# Binding a mixed nonpolar and charged surface on a rhodanese-like protein

How can a binder cover nonpolar side chains without stranding the charges beside them? The target, a rhodanese-like domain-containing protein from Desulfobacteraceae, poses this problem along a helix where Ile95, Leu98 and Phe99 lie among Lys91, Asp92, Glu96 and Arg100.

Hold in mind that all structures and binding outcomes here are computed predictions, not laboratory measurements.

Target sequence: MADWSPEARLTLESGENIAISLGEAREAFLSKEGVFLDARSSELYEGGHIRGARNLPWQAVDEHFDAVMADIPKDRLVIAYCDGEACALSKDLAIELLFRGYENVRVLINGWSIWQENQLPVAKGSQPEALQAN

Starting binder: SSEVERLEELLEEIREMLRELREALEDPDASPEEIRELLRELQRTVAEFNPVLDKSSPEYRQLFRDLKEEIKPVLYELYFGRRENQ

Predicted starting complex, target first:
């Protein structure tokens, strides 16, 4: 107990694990219970994103939040992601979602990178489901 | 003046909740359930602010923006651990 890290304690004591594993994210994707939110720029999103994910760019979040989130209930599972392990955009977006009253917010760390590495379903273009991709 | 006073009372309430949360995080005897309850209470109070902001004066929006900047580092530490800014 004396040598636990503050980060480990804070993560465990949130009561709702805000970091979500790839396995759990995949289950949320397949069940269609999770709404994936891509925190990257629209340019990166158009070049490739998780299939069905909506683009809510962190750098323009105030301008786009209402339009992107209008039909999502506050208790819906939402999963923020961005690029690799060094990308903090998804964490910033998650905090903003909590400020906006969303009750079930998760972050997929390394999200776009690990999704591609595991060959999970993707799409391209400005729309969530631009083309059928496996 | 009474709307500004009400907003300032609400902001002070949120600051007190944030203080309690910080103290619980540093207390080895504080339970995870206690910390979760403080977080939910803080989130509910902050979320009640959001509809008011859409209809509020620039003064209101500035005060809330300042509050969010005060809360954000604590929430980040809670959910993700301390930021590596150096």
């Amino acid at each position: 107990m004396a040598d636990w890290s503050p980060e480990a304690r804070l993560t465990l004591e949130s009561g709702e694990n805000i970091a979500i594993s790839l396995g759990e994210a995949r289950e949320a994707f397949l069940s269609k219970e999770g709404v994936f939110l891509d925190a990257r720029s629209s340019e990166l999103y158009e070049g490739g994103h998780i299939r069905g994910a909506r683009n809510l760019p962190w750098q323009a979040v105030d301008e786009h939040f209402d339009a992107v989130m209008a039909d999502i209930p506050k208790d819906r599972l939402v999963i923020a992601y961005c690029d690799g392990e060094a990308c903090a955009l998804s964490k910033d977006l998650a905090i903003e979602l909590l400020f906006r009253g969303y009750e079930n917010v998760r972050v997929l760390i390394n999200g776009w990178s690990i999704w591609q590495e595991n060959q999970l379903p993707v799409a391209k273009g400005s729309q969530p489901e631009a083309l059928q991709a496996n | 003046s009474s709307e500004v006073e009400r907003l300032e009372e609400l902001l002070e309430e949120i600051r007190e909740m944030l203080r309690e949360l910080r103290e619980a995080l540093e207390d080895p005897d504080a339970s995870p359930e206690e910390i979760r309850e403080l977080l939910r209470e803080l989130q509910r109070t902050v979320a009640e602010f959001n509809p008011v902001l859409d209809k509020s004066s620039p003064e209101y929006r500035q005060l809330f923006r300042d509050l969010k900047e005060e809360i954000k580092p604590v929430l980040y530490e809670l959910y993700f651990g301390r930021r590596e800014n150096q």

The binder is a helical miniprotein of 86 residues. Each round makes one substitution in the baseline, the best binder so far.

## The rim, on helices 3 and 1

Round 1 changes Tyr76 to Asn in helix 3, where the ring rests against target Lys91. The substitution is predicted to be neutral, and Tyr stays. Asn only grazes target Lys91 and Ile95. As the binder shifts, its Lys72 replaces its Arg83 in a salt bridge to target Asp92, which may compensate.

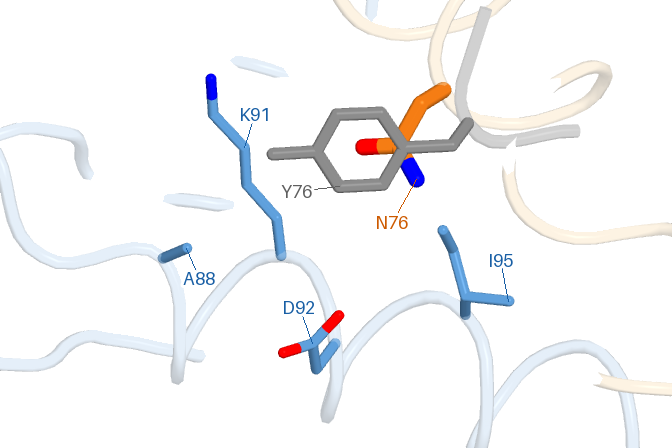
Tyr76 to Asn, with the old side chain gray, the new one orange, and target Ala88, Lys91, Asp92 and Ile95 blue. Throughout, dashed lines are the polar contacts of just the one model drawn; the text follows the consensus of the predictions, so the two can differ.

Round 2 takes Leu25 to Gln in helix 1, where the backbone hydrogen-bonds to target Arg9. Predicted affinity holds level, so Leu remains. Gln finds no lasting partner, though binder Asn50 gains contact with target Arg100, perhaps offsetting the loss.

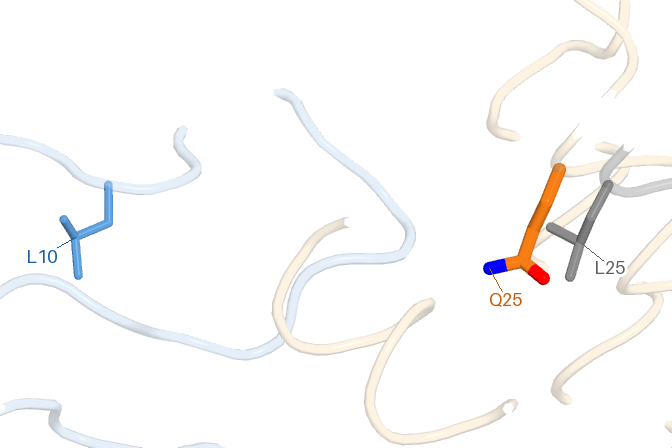
Leu25 to Gln, with target Leu10.

Next door, round 3 changes Ala24 to Gln at a position that just brushes target Arg9. The predicted effect is neutral, and the baseline stands. Gln makes no steady contact, suggesting that this position contributes little.

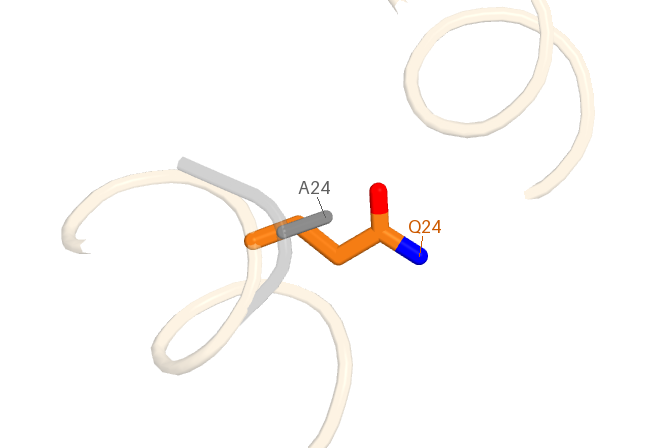
Ala24 to Gln, with the old binder overlaid on the new pose and no target residue near enough to draw.

## Helices 2 and 3 and a nearby loop

Round 4 changes Gln43 to Leu in helix 2, replacing a residue that hydrogen-bonds to the backbone of target Tyr102. Predicted affinity rises sharply, and this becomes the baseline. Leu lies against target Leu98 and Phe99, and the binder resettles, bringing its Pro32 onto target Trp4. Burying nonpolar surface probably repays more than the old hydrogen bond, for which water competes.

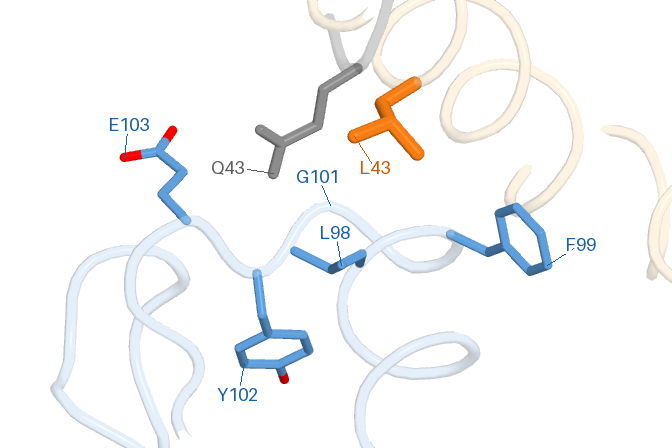
Gln43 to Leu, with target Leu98, Phe99, Gly101, Tyr102 and Glu103.

In round 5, Tyr79 to Phe alters a helix 3 ring that covers target Ile18 and Leu98. Little changes in predicted affinity, and Tyr is retained. Phe covers the same residues, so the hydroxyl appears dispensable.

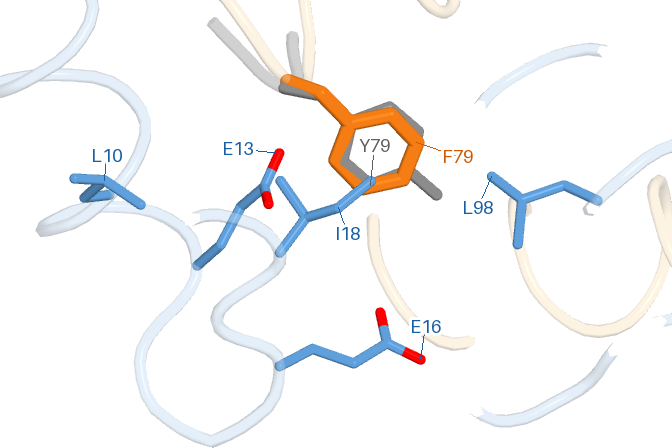
Tyr79 to Phe, with target Leu10, Glu13, Glu16, Ile18 and Leu98.

Round 6 tries Leu43 to Ala, at the contact with target Leu98 and Phe99. Predicted affinity falls steeply, so Leu stays. Ala holds neither partner. This suggests that the earlier gain comes from leucine's nonpolar bulk, rather than simply from removing Gln.

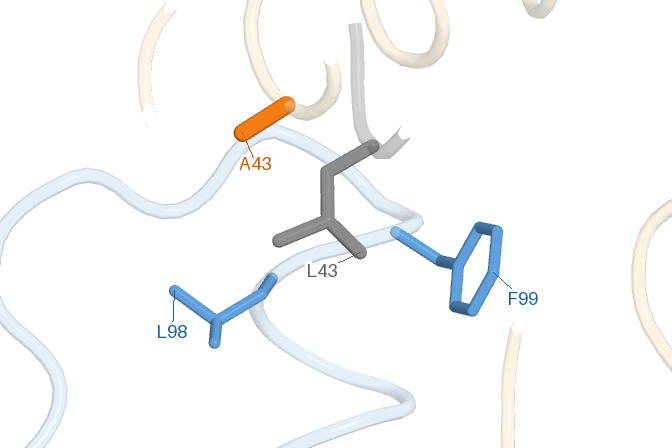
Leu43 to Ala, with target Leu98 and Phe99.

Round 7 changes Leu78 to Arg in helix 3, where Leu lightly touches target Leu10. The substitution is predicted to be neutral and is set aside. Arg merely skims target Glu16 and Asn17, and its charge can probably remain in water at this edge.

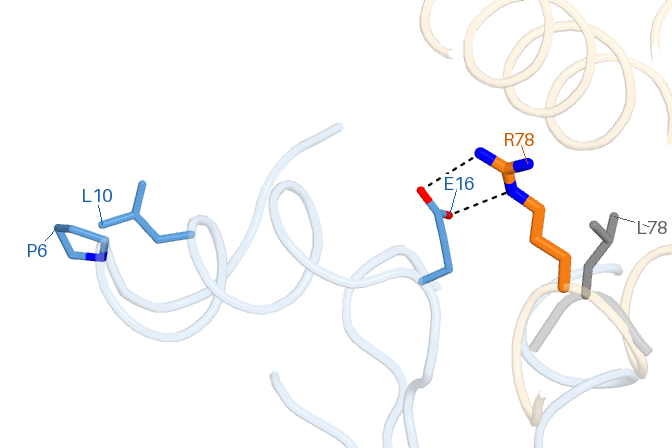
Leu78 to Arg, with target Pro6, Leu10 and Glu16.

Round 8 returns to the ring over target Ile18 and Leu98 with Tyr79 to Leu. Predicted affinity is about the same, leaving the baseline in place. Leu keeps only target Ile18, while binder Tyr76 gains a hydrogen bond to target Asp92, possibly balancing the smaller footprint.

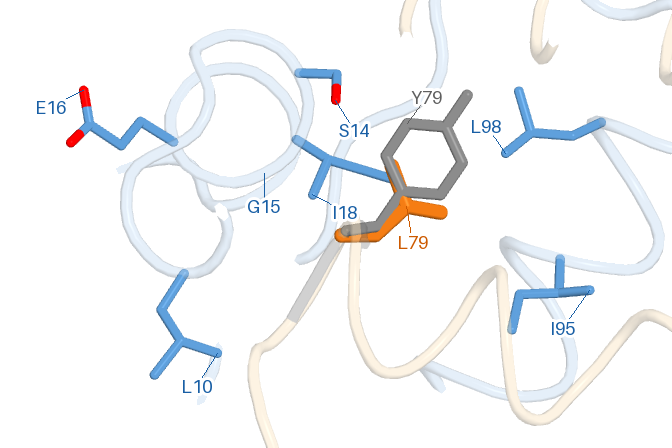
Tyr79 to Leu, with target Leu10, Ser14, Gly15, Glu16, Ile18, Ile95 and Leu98.

In round 9, Arg36 to Asn replaces a helix 2 residue salt-bridged to target Glu16. The prediction is neutral, and Arg stays. Asn has no stable contact. Exposed ion pairs often add little because both charges are well hydrated when apart, which may apply here.

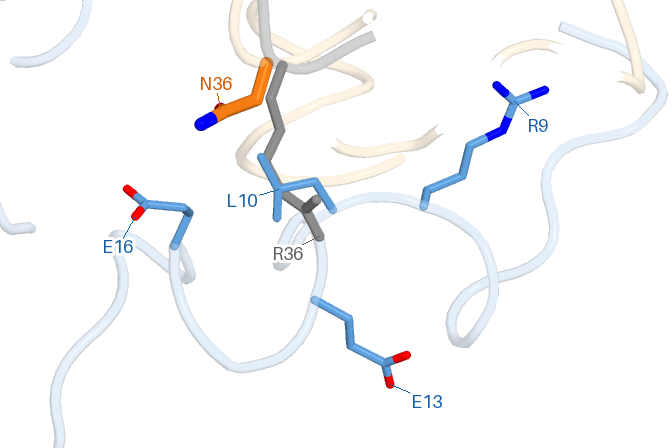
Arg36 to Asn, with target Arg9, Leu10, Glu13 and Glu16.

Round 10 changes Leu43 to Glu, again opposite target Leu98 and Phe99. This is predicted to be strongly deleterious and is discarded. Glu scarcely reaches target Leu98, and a carboxylate is costly to bury. Taken together, Gln, Ala, Glu and Leu suggest that the position needs both size and nonpolar character.

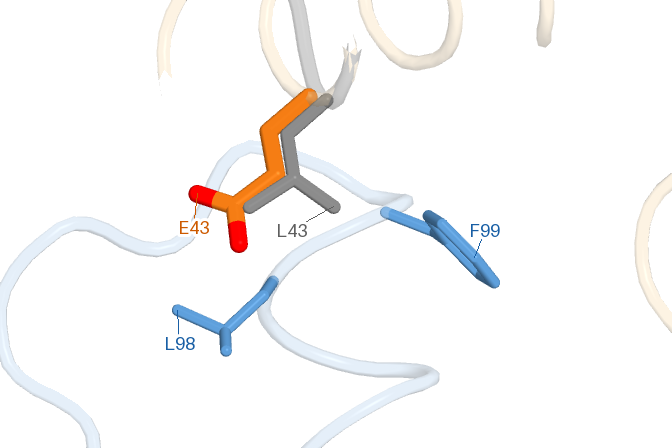
Leu43 to Glu, with target Leu98 and Phe99.

Round 11 takes Ala30 to Pro in the loop before helix 2, in glancing contact with target Arg9. Predicted affinity hardly moves, and Ala remains. Pro has no regular partner, consistent with a peripheral position.

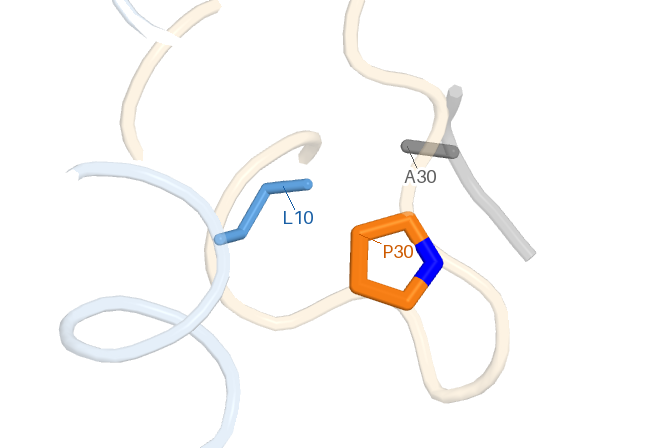
Ala30 to Pro, with target Leu10 and the old binder overlaid on the new pose.

## Around target Phe99 and along the flanks

Round 12 changes Asn50 to His in helix 2. Asn hydrogen-bonds to the backbone of target Phe99 and leans on target Arg100. The substitution is predicted to be beneficial and joins Leu43 in the baseline. His lies against both target residues, and binder Ala47 gains a backbone hydrogen bond with target Phe99. The flat imidazole may fit this partly polar corner more closely.

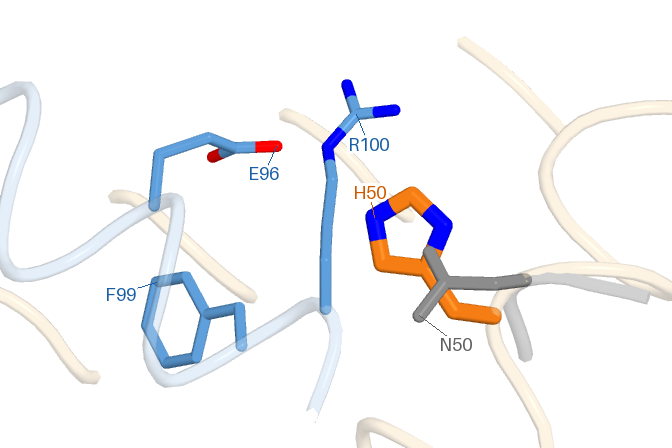
Asn50 to His, with target Glu96, Phe99 and Arg100.

Round 13 repeats Tyr79 to Leu on this baseline, where the ring meets target Leu12, Ile18 and Leu98. Again the predicted effect is neutral, and Tyr is kept. Leu contacts target Leu10 and Ile18 and forms a backbone hydrogen bond with target Gly15, apparently an even trade.

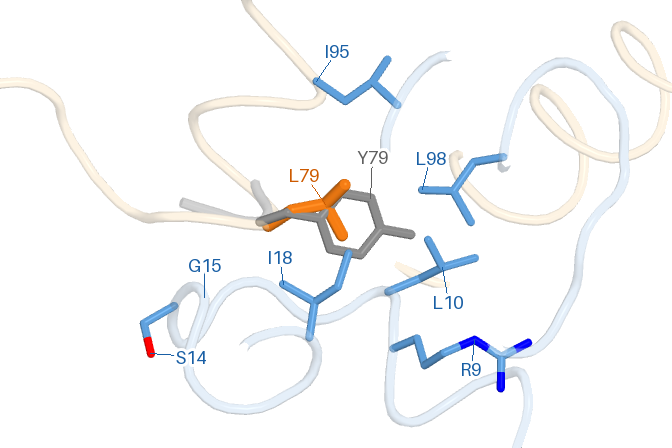
Tyr79 to Leu, with target Arg9, Leu10, Ser14, Gly15, Ile18, Ile95 and Leu98.

In round 14, Arg40 to Lys alters another helix 2 salt bridge to target Glu16. Predicted affinity stays level, and the baseline is unchanged. Lys keeps the charge without a persistent contact, again suggesting that pairing with this glutamate matters little.

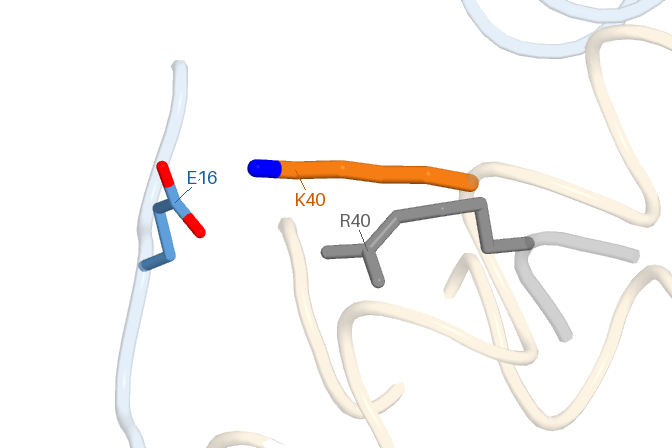
Arg40 to Lys, with target Glu16.

Round 15 changes Leu75 to Glu in helix 3, where Leu sits against target Ile95 and Phe99. Predicted affinity falls greatly, and Leu is retained. The variant cannot be placed reliably on the target, so its contacts are unknown. A likely cause is the cost of pressing a charge onto a nonpolar patch.

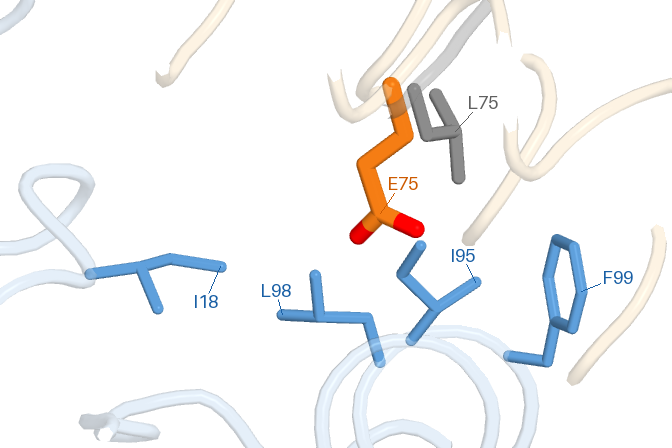
Leu75 to Glu, with the variant overlaid on the earlier pose beside target Ile18, Ile95, Leu98 and Phe99.

Round 16 tries Tyr76 to Phe. Tyr now touches target Lys91 and Ile95 and hydrogen-bonds to target Asp92. The change is predicted to be neutral and is not carried forward. Phe preserves the ring contacts, so the hydrogen bond seems to add little.

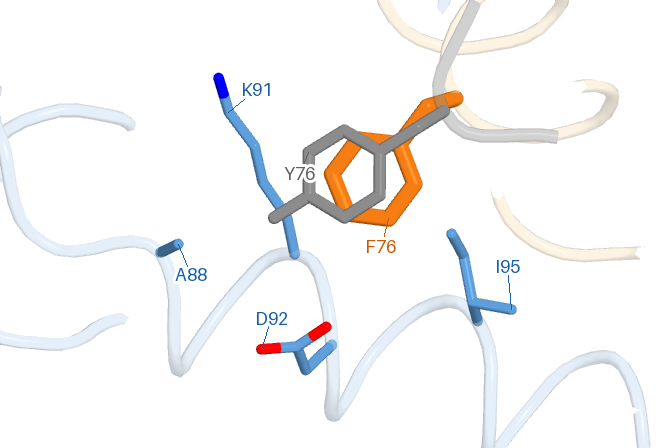
Tyr76 to Phe, with target Ala88, Lys91, Asp92 and Ile95.

Round 17 takes Leu25 to Phe, at the backbone hydrogen bond to target Arg9. There is no clear change in predicted affinity, so Leu stays. Phe meets target Trp4 instead, perhaps exchanging one modest contact for another.

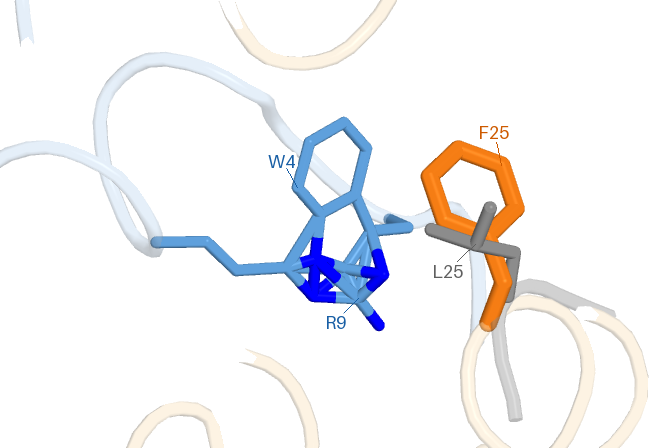
Leu25 to Phe, with target Trp4 and Arg9.

In round 18, His50 to Met replaces the ring lying against target Phe99 and Arg100. Predicted affinity falls, and His remains. Met keeps only target Arg100. Neither Met nor Asn packs against target Phe99 as His does, which may explain the preference.

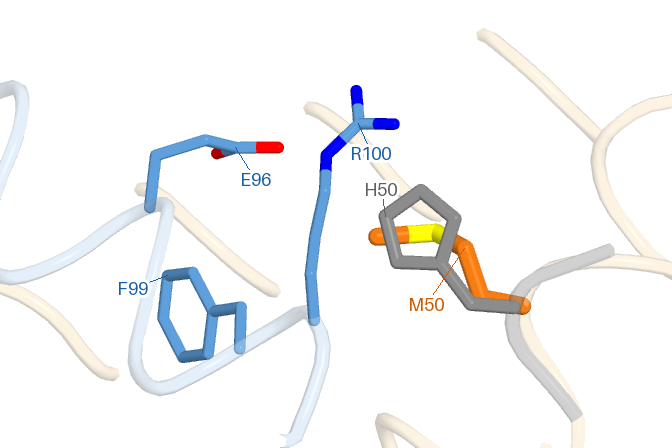
His50 to Met, with target Glu96, Phe99 and Arg100.

Round 19 changes Lys68 to Asn in helix 3. Lys forms a salt bridge with target Glu96 and lies along target Phe99, near the like charge of target Arg100. The substitution is predicted to be strongly deleterious, so Lys stays. Asn still touches target Phe99 but loses the bridge. The binder shifts, its Lys72 switches from target Asp92 to Glu96, and its Ala47 loses the backbone hydrogen bond. Lysine's charge and reach probably help to seat the whole interface.

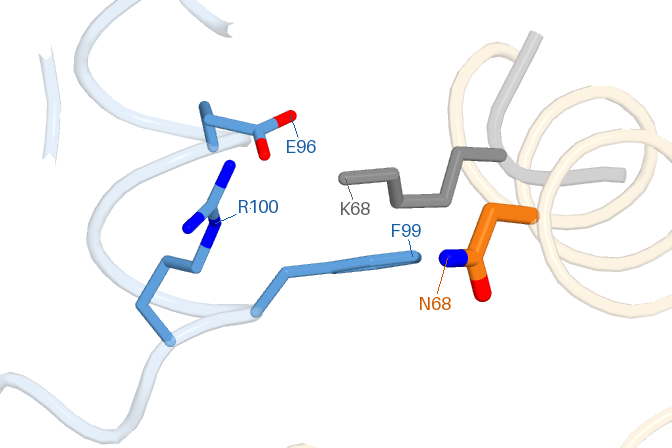
Lys68 to Asn, with target Glu96, Phe99 and Arg100.

## The interface as a whole

The best design carries Gln43 to Leu and Asn50 to His. Its predicted affinity is far above that of the start, and its interface is modelled with confidence.

Final binder: SSEVERLEELLEEIREMLRELREALEDPDASPEEIRELLRELLRTVAEFHPVLDKSSPEYRQLFRDLKEEIKPVLYELYFGRRENQ

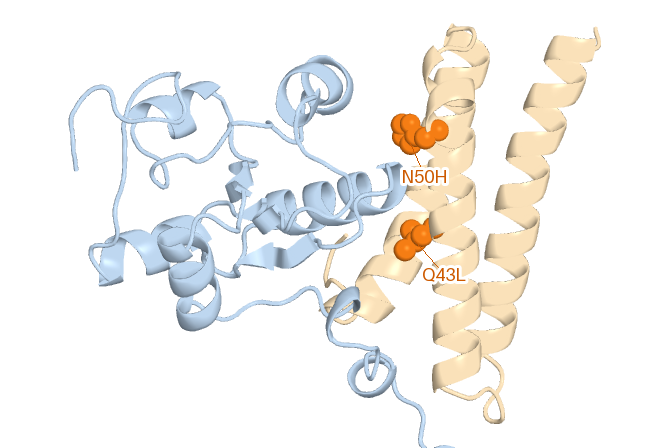
The final complex, with the target pale blue, the binder pale orange, and side chains that differ from the start as orange spheres.

The predictions favor a nonpolar cover over target Ile95, Leu98 and Phe99, with leucine-like side chains at binder positions 43 and 75. Binder Val46, Ile71 and Phe80 also touch this patch, although they are untested. At its border, the predictions favor His at binder position 50, against target Phe99 and Arg100, and a long, positive side chain at 68 to reach target Glu96.

Binder positions 24, 25, 30, 36, 40, 76 and 78 tolerate the substitutions tried, and 79 accepts Tyr, Phe or Leu, so a visible salt bridge or hydrogen bond need not be an important one. To preserve predicted affinity, avoid a carboxylate at binder position 43 or 75, a small or polar residue at 43, Met in place of His50, and a short, neutral replacement for Lys68.